User: What surface of the target does this binder cover?

Reply: The target is a phage tail assembly protein, possibly one domain of it. The binder, a nanobody, covers a mostly helical face with both charged and hydrophobic side chains. Structures and outcomes here are all computed, and no experiment backs them.

User: Here is the target: MARYDHEKLIEGLNNLTGFDFTKAELRVRREGDVMPDITFSKRFQAEIAAIALKESAKVLMTMPISDFAEMCAEVGVFLLRGSAEKKGLHLDNNAEELPSDLESAEA

And the starting binder: QVQLVESGGGLVQSGDSLRLSCTASGRSISNFYLGWYRQAPGKRRELVADILPSGSTYYADSVKGRFTISRDNTKDTVYLQMNSLKPEDTAVYYCNAVDYAAMTLYWGKGTQVTVSS

Co-folded model of the target and the binder:
């Protein structure tokens, strides 16, 4: 497999649910992944990408290492952006407040 | 440590173009995952476009063919060229940057874009 489709990946990620998350986590934990926060595991990120792209994780792992790493990072970034939204880091009724979680990057 | 400042918003007519800029201070953006979000009144903030460190881009269906995201790493700036603007594009536009290695996000304060019919 030469490369993945960034647009298809993002569209697929937007359609996933907690069932997809749990399935991917179970797979990688069963394979011995002990990452405390599974969302930072490259294997987990590859499983999520496989579900989103409707591809085999093994096939995705045949990409050149730089393309594989980029794909995995996109999943991580997607989840991180989603987590920030849930914490109210996006502007709602308190949009003029810069939540302290955004200020953590100032360290 | 990193601050994002958007500029280029304003009031325009339907069919006009605008170019938004977002300049980062404090650090180089060459390894950042950059994006533009927008939030209209009463709606959730939505991803409009993003651009990877590799240069690969994504666009929401509502803006495909009309908007173009680009980055200039030498100026630590990300751009959103918005052509053929519609009243539905009216929103506050926010710059987003993710330093994934540091697990940190940065948001700009936003710039208002208003498109009158």
């Amino acid at each position: 497999m030469a490369r993945y489709d960034h647009e298809k990946l993002i569209e697929g990620l937007n359609n996933l649910t907690g069932f997809d998350f749990t399935k991917a986590e179970l797979r990688v934990r069963r394979e011995g992944d002990v990452m405390p926060d599974i969302t930072f595991s490259k294997r987990f990120q590859a499983e999520i990408a496989a579900i989103a792209l409707k591809e085999s994780a093994k096939v995705l792992m045949t990409m050149p290492i730089s393309d594989f790493a980029e794909m995995c990072a996109e999943v991580g970034v997607f989840l991180l952006r989603g987590s920030a939204e849930k914490k109210g880091l996006h502007l709602d009724n308190n949009a003029e407040e810069l939540p302290s979680d955004l200020e953590s990057a100032e360290a | 440590q990193v601050q994002l400042v958007e500029s280029g918003g304003g009031l325009v007519q339907s069919g006009d173009s605008l170019r938004l800029s977002c300049t980062a201070s404090g650090r180089s953006i060459s390894n950042f995952y950059l994006g533009w979000y927008r939030q209209a009144p009463g709606k959730r903030r939505e991803l409009v476009a993003d651009i990877l460190p590799s240069g690969s881009t994504y666009y929401a269906d509502s803006v495909k063919g009309r908007f173009t995201i680009s980055r200039d790493n030498t100026k630590d700036t990300v751009y959103l060229q918005m052509n053929s603007l519609k009243p539905e594009d009216t929103a506050v536009y926010y710059c987003n940057a993710v330093d994934y290695a540091a697990m940190t996000l940065y948001w700009g304060k936003g710039t208002q874009v208003t498109v009158s019919s």

How do they meet?

Reply: Numbering runs sequentially along each chain, not by an antibody scheme. The binder's CDR2 faces the target's Arg3, His6, Glu70 and Glu74. CDR1 touches the target's Val77, while CDR3 spreads from its Phe40 to its Leu80, Arg81 and Ala84. Each variant is compared with the working design, the best binder so far.

User: Judge the p.Thr104Lys variant: does binding to the target drop?

Reply: No, predicted binding holds steady. Thr104 in CDR3 only grazes the target's Leu80, and lysine finds no lasting partner. The binder's Tyr106 gains contact with the target's Ala95, to no clear benefit. The starting binder remains the working design.

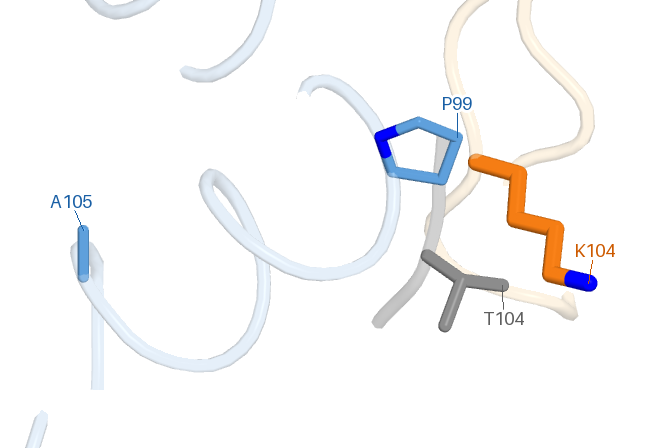
Binder change p.Thr104Lys near target Pro99 and Ala105, with the old side chain gray, the new one orange and target residues blue. In every panel, a dashed line is a polar contact in that particular model; some don't hold up in repeat predictions, and the text doesn't count them.

User: Would combining p.Tyr33Phe, p.Met103Arg and p.Leu105Val hurt the binder's grip?

Reply: No, it is predicted to improve it. In CDR1, Tyr33 touches the target's Val77, whereas Phe33, lacking the hydroxyl, also reaches Ala73 and Glu74 and makes a backbone hydrogen bond to Arg81. In CDR3, Arg103 meets the target's Phe40 as methionine does, and the shorter Val105 keeps Leu80 and Ala84 but loses Arg81. The binder's Ser54 also gains a backbone hydrogen bond to the target's Glu70. No single change can take the credit, and all three enter the working design.

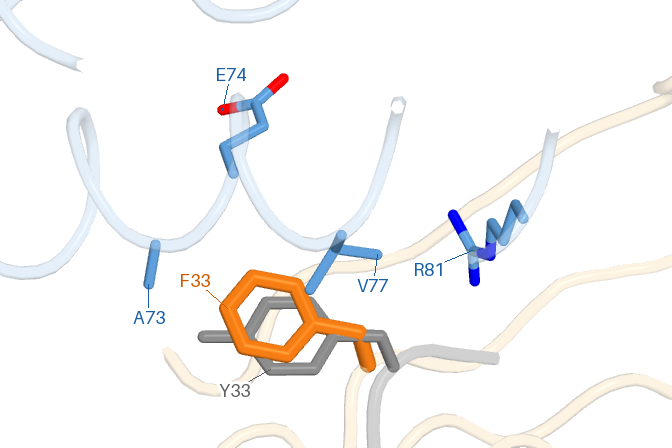
Binder change p.Tyr33Phe with target Ala73, Glu74, Val77 and Arg81.

User: Does p.Gly35Ala make this a weaker binder?

Reply: No, a stronger one in the prediction. Either residue at this CDR1 position only brushes the target's Arg81, so contacts don't explain the gain. Alanine may steady the backbone, being less flexible than glycine. The working design takes Ala35.

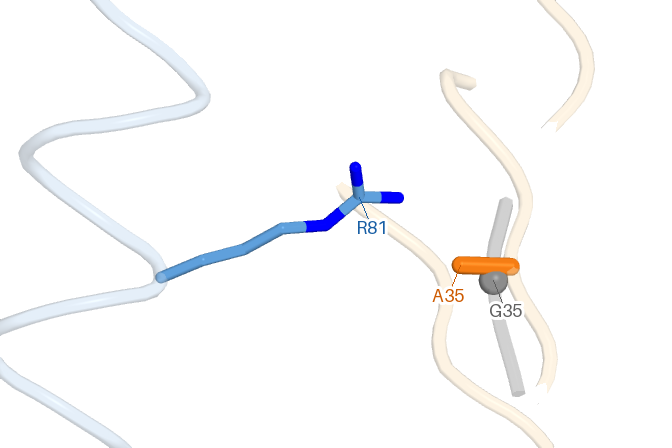
Binder change p.Gly35Ala with target Arg81.

User: Judge p.Leu52Asn: does binding drop?

Reply: No, it holds about level in the model. Leu52 in CDR2 rests against the target's His6, Glu70 and Glu74. Asparagine keeps the histidine contact and hydrogen bonds to both glutamates, while the binder's Ser54 loses its backbone bond to Glu70. The gains and losses seem to cancel, and leucine stays.

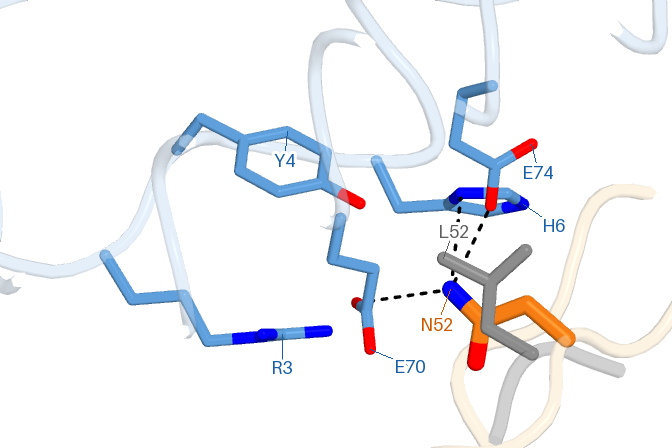
Binder change p.Leu52Asn with target Arg3, Tyr4, His6, Glu70 and Glu74.

User: Would p.Asp50Ile hurt the grip?

Reply: Yes, predicted binding would weaken sharply. Asp50 in CDR2 hydrogen bonds to the target's His6. Isoleucine cannot do that, and merely skims the target's Ile10 and Arg81. The binder shifts and its Ser54 loses the backbone bond to the target's Glu70. This polar spot appears ill suited to a hydrophobic side chain.

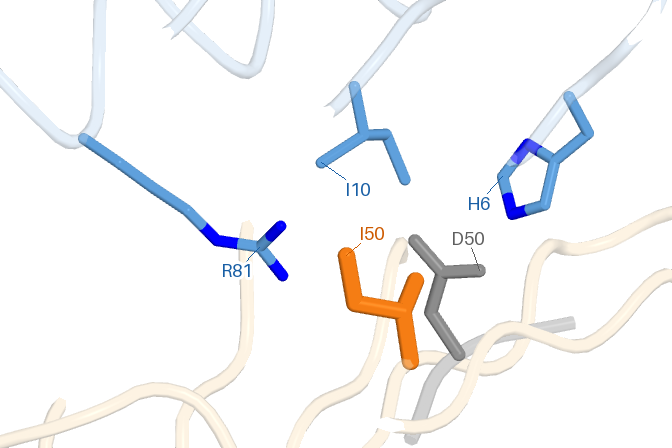
Binder change p.Asp50Ile with target His6, Ile10 and Arg81.

User: Does p.Asp50Asn make it a weaker binder?

Reply: Yes, it is predicted to be weaker. Asparagine preserves the hydrogen bond to the target's His6, yet the binder still moves. That suggests the negative charge matters too, perhaps because of the target's nearby Arg81, which forms a salt bridge with Asp50 in the starting model. Aspartate stays.

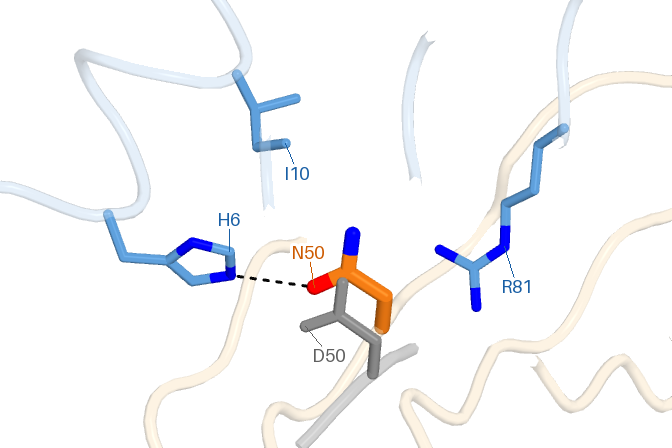
Binder change p.Asp50Asn with target His6, Ile10 and Arg81.

User: Judge p.Ser56Thr: does binding fall?

Reply: No, computed binding holds steady. Ser56 in CDR2 hydrogen bonds to the target's Arg3 and touches His6. Threonine keeps only the His6 contact as the binder shifts, so that hydrogen bond looks dispensable. With nothing gained, serine stays.

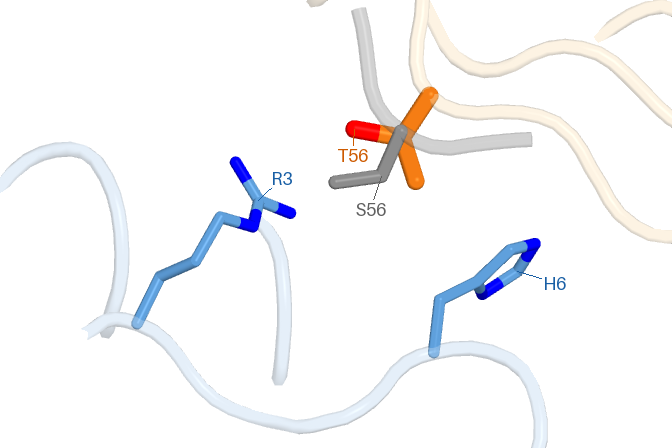
Binder change p.Ser56Thr with target Arg3 and His6.

User: Would p.Ser54Gln loosen the grip?

Reply: Yes, it is expected to weaken binding. Ser54 in CDR2 hydrogen bonds to the target's Arg3 and Glu70, with a further backbone bond to Glu70. Glutamine retains just a faint touch on Glu70, and the binder's Phe33 loses the target's Ala73. Although polar, glutamine is probably too long to make serine's close bonds.

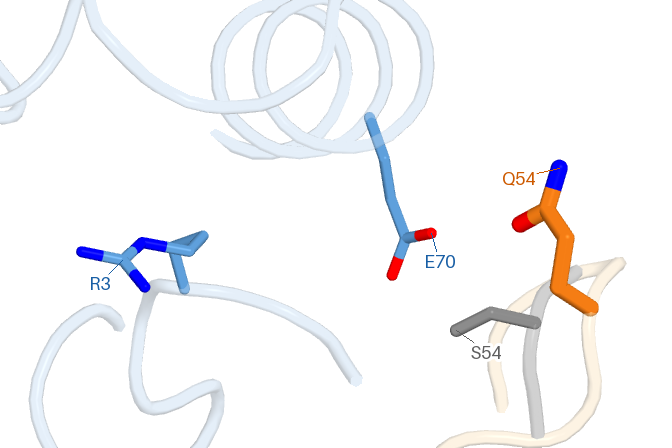
Binder change p.Ser54Gln with target Arg3 and Glu70.

User: Does p.Ser54Asp make the binder weaker?

Reply: Yes, far weaker by prediction. Aspartate forms a salt bridge with the target's Arg3, but presses a negative charge against Glu70 in place of serine's hydrogen bonds. The binder shifts, and its Phe33 again loses the target's Ala73. Repulsion and lost bonds likely outweigh the salt bridge, so Ser54 stays.

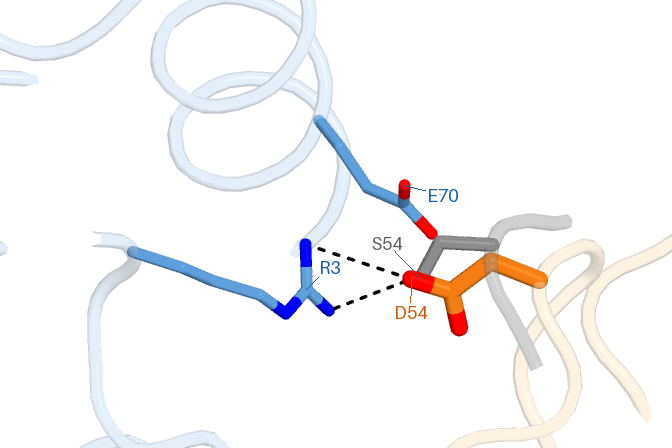
Binder change p.Ser54Asp with target Arg3 and Glu70.

User: Judge p.Ala35Gly, p.Arg103Met and p.Val105Leu together: does binding drop?

Reply: Yes, it drops in the model. These restore three starting residues while leaving Phe33. Gly35 still brushes the target's Arg81, and Met103 still meets its Phe40. Leu105 keeps the target's Ala84, trades Leu80 for Arg81 and adds a backbone hydrogen bond with Glu96. The loss fits the earlier benefit of Ala35, but the three effects cannot be separated. The working design is unchanged.

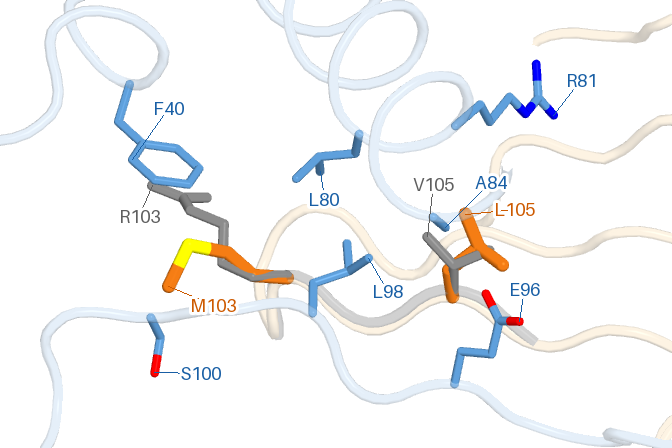
Binder changes p.Val105Leu and p.Arg103Met, with the old binder laid onto the new pose, near target Phe40, Leu80, Arg81, Ala84 and Glu96.

User: Would p.Phe33Gly hurt the grip?

Reply: Yes, the predicted loss is large. The Phe33 ring lies across the target's Glu70, Ala73, Glu74 and Val77. Glycine gives up all of that, along with the backbone bond to Arg81. The binder shifts, and new contacts from its Tyr37 and Trp107 to the target's Arg81 and Glu85 don't compensate. The ring seems to be an anchor.

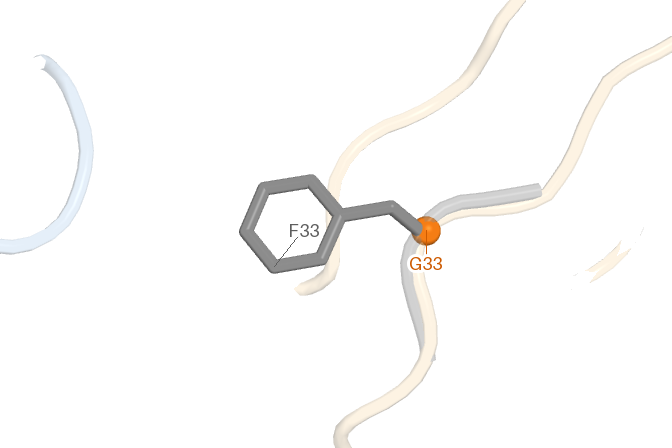
Binder change p.Phe33Gly, with the old binder laid onto the new pose and no target residue close enough to draw.

User: Does p.Phe33Met make this a weaker binder?

Reply: Yes, predicted binding is much weaker. Methionine keeps the target's Ala73, Glu74 and Val77 and the backbone bond to Arg81, losing only Glu70, and the binder's framework even gains contacts. That hardly explains so large a fall. A flat, rigid ring may fit this helix better than a flexible chain. Phe33 stays.

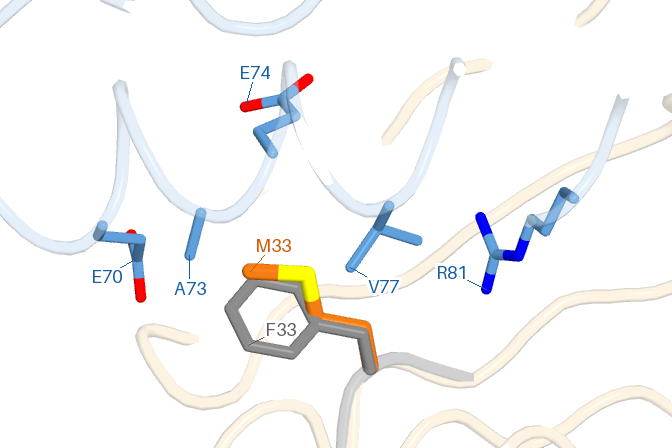
Binder change p.Phe33Met, with the old binder laid onto the new pose, beside target Glu70, Ala73, Glu74, Val77 and Arg81.

User: Judge p.Phe33Tyr, p.Ser54His and p.Tyr100Arg together: does binding drop?

Reply: Yes, it drops steeply in the prediction, and the binder shifts. Tyr33 hydrogen bonds to the target's Glu70 but loses Ala73 and Glu74. His54 touches that Glu70 without serine's hydrogen bonds. In CDR3, Arg100 gives up tyrosine's bond to the target's Gln45 and its contacts with Gly76 and Leu80, and brings a positive charge near the target's Lys42. Any of these could contribute, and none is kept.

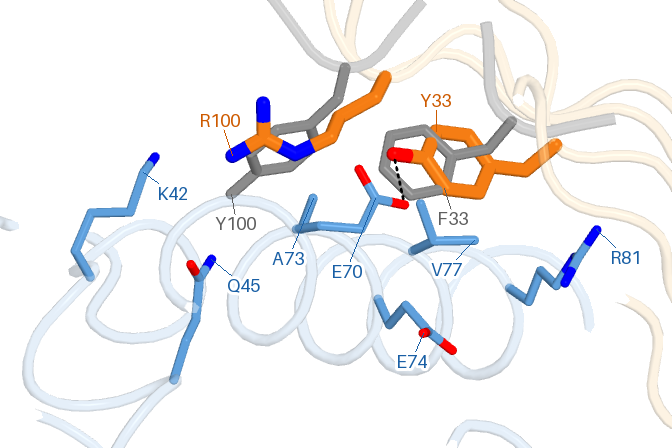
Binder changes p.Tyr100Arg and p.Phe33Tyr with target Lys42, Gln45, Glu70, Ala73, Glu74, Val77 and Arg81.

User: Would p.Ser54Tyr hurt the grip?

Reply: Yes, modelled binding would weaken. Tyrosine leans on the target's Glu70 but makes none of serine's hydrogen bonds, and a new salt bridge from the binder's Arg45 to the target's Asp92 doesn't make up for it. As with glutamine, a bigger side chain seems unable to replace the small hydroxyl group.

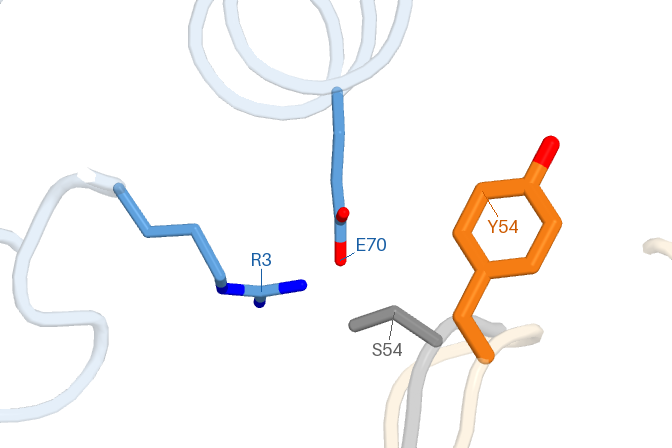
Binder change p.Ser54Tyr with target Arg3 and Glu70.

User: Does p.Leu52Ala make the binder weaker?

Reply: Yes, weaker as computed. Alanine scarcely reaches the target's His6, Glu70 and Glu74, and the binder moves. Leucine and asparagine both span that space, so the position probably needs more bulk than a methyl group.

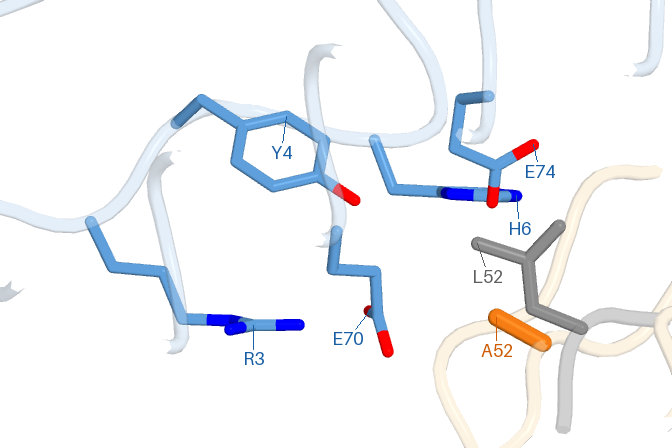
Binder change p.Leu52Ala with target Arg3, Tyr4, His6, Glu70 and Glu74.

User: Judge p.Leu52Ile: does binding drop?

Reply: No, predicted binding climbs. Isoleucine meets the same target residues as leucine, His6, Glu70 and Glu74, but the binder shifts and its framework Tyr37 now rests against the target's Arg81. Branching closer to the backbone may seat the binder better. Ile52 joins the working design.

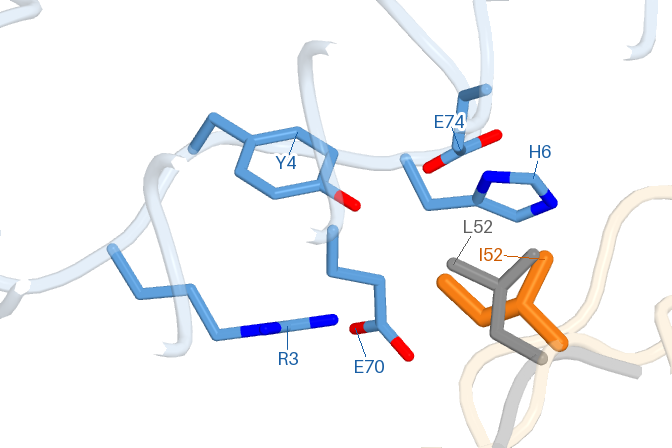
Binder change p.Leu52Ile with target Arg3, Tyr4, His6, Glu70 and Glu74.

User: Would p.Leu34Val hurt the grip?

Reply: No, binding should hold steady in the model. Both residues at this CDR1 position have only marginal contact with the target's Arg81. The binder's Tyr37 loses its Arg81 contact at no clear cost, so that contact alone may not explain the benefit of Ile52. Leu34 stays.

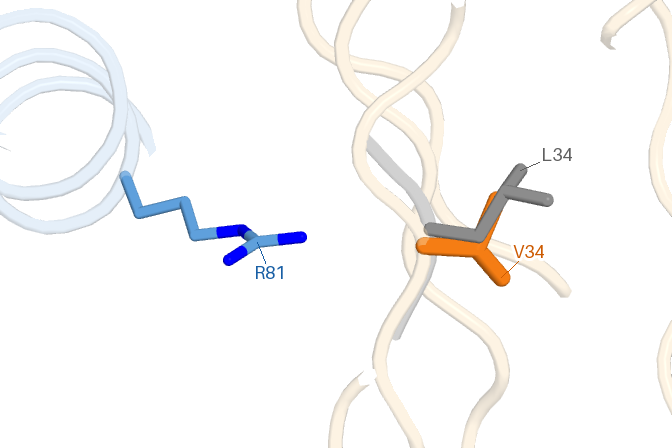
Binder change p.Leu34Val with target Arg81.

User: Does p.Tyr100Met make this a weaker binder?

Reply: No, predicted binding is about unchanged. Tyr100 covers the target's Phe40, Ala73, Gly76, Val77 and Leu80 and hydrogen bonds to Gln45. Methionine keeps Phe40, Gly76 and Val77, which suggests that hydrophobic cover matters more than the bond. An unfavorable approach between the binder's Asp61 and the target's Glu11 also disappears, possibly offsetting some loss. Tyrosine stays.

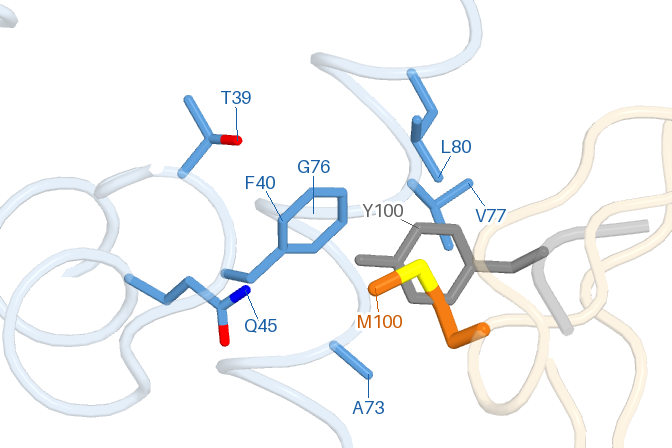
Binder change p.Tyr100Met with target Phe40, Gln45, Ala73, Gly76, Val77 and Leu80.

User: Judge p.Thr57Leu: does binding drop?

Reply: No, it is expected to hold steady. Threonine and leucine at this CDR2 position both just graze the target's His6, so the side chain seems to contribute little. Thr57 stays.

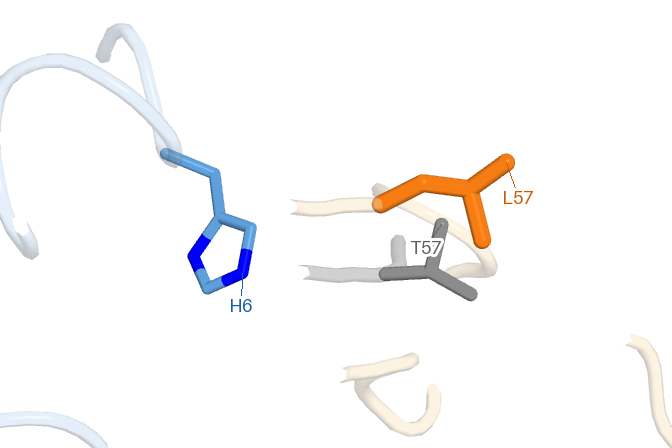
Binder change p.Thr57Leu with target His6.

User: Which design comes out best overall?

Reply: The working design with p.Tyr33Phe, p.Gly35Ala, p.Leu52Ile, p.Met103Arg and p.Leu105Val. It is predicted to bind far better than the start, with a confidently modelled interface.

Its sequence is: QVQLVESGGGLVQSGDSLRLSCTASGRSISNFFLAWYRQAPGKRRELVADIIPSGSTYYADSVKGRFTISRDNTKDTVYLQMNSLKPEDTAVYYCNAVDYAARTVYWGKGTQVTVSS

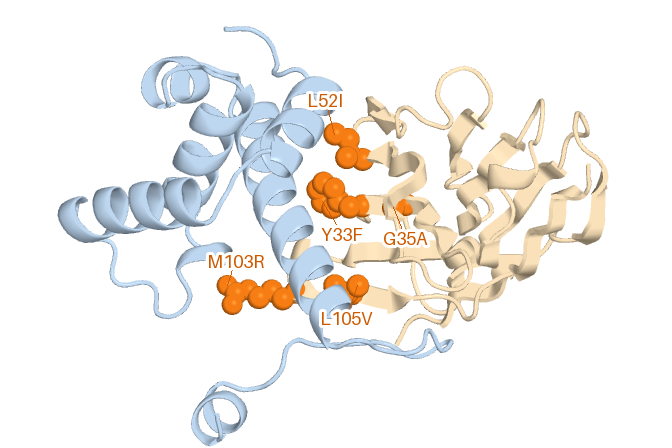
The final complex, with the target pale blue, the binder pale orange and side chains that differ from the start as orange spheres.

User: What does this target want from a binder?

Reply: The predictions favor phenylalanine at binder position 33, against the target helix bearing Glu70, Ala73 and Val77. In CDR2, they favor aspartate at 50 for the target's His6, a medium-sized side chain at 52, best of all isoleucine, and serine at 54 to bond with the target's Arg3 and Glu70.

They also favor alanine at binder position 35, and accept tyrosine or methionine at 100 over the target's Phe40 and Val77. Arg103 and Val105 belong to the best design, but their separate worth is unknown. The binder's Asn96 and Val98 against the target's Arg81, and its Lys64 salt bridges to the target's Glu7 and Glu11, remain untested. Binder positions 34, 56, 57 and 104 tolerate the changes tried.

The predictions argue against losing the ring at 33, removing the charge at 50, shrinking 52 to alanine, or putting bulk at 54, and especially against a negative charge there beside the target's Glu70.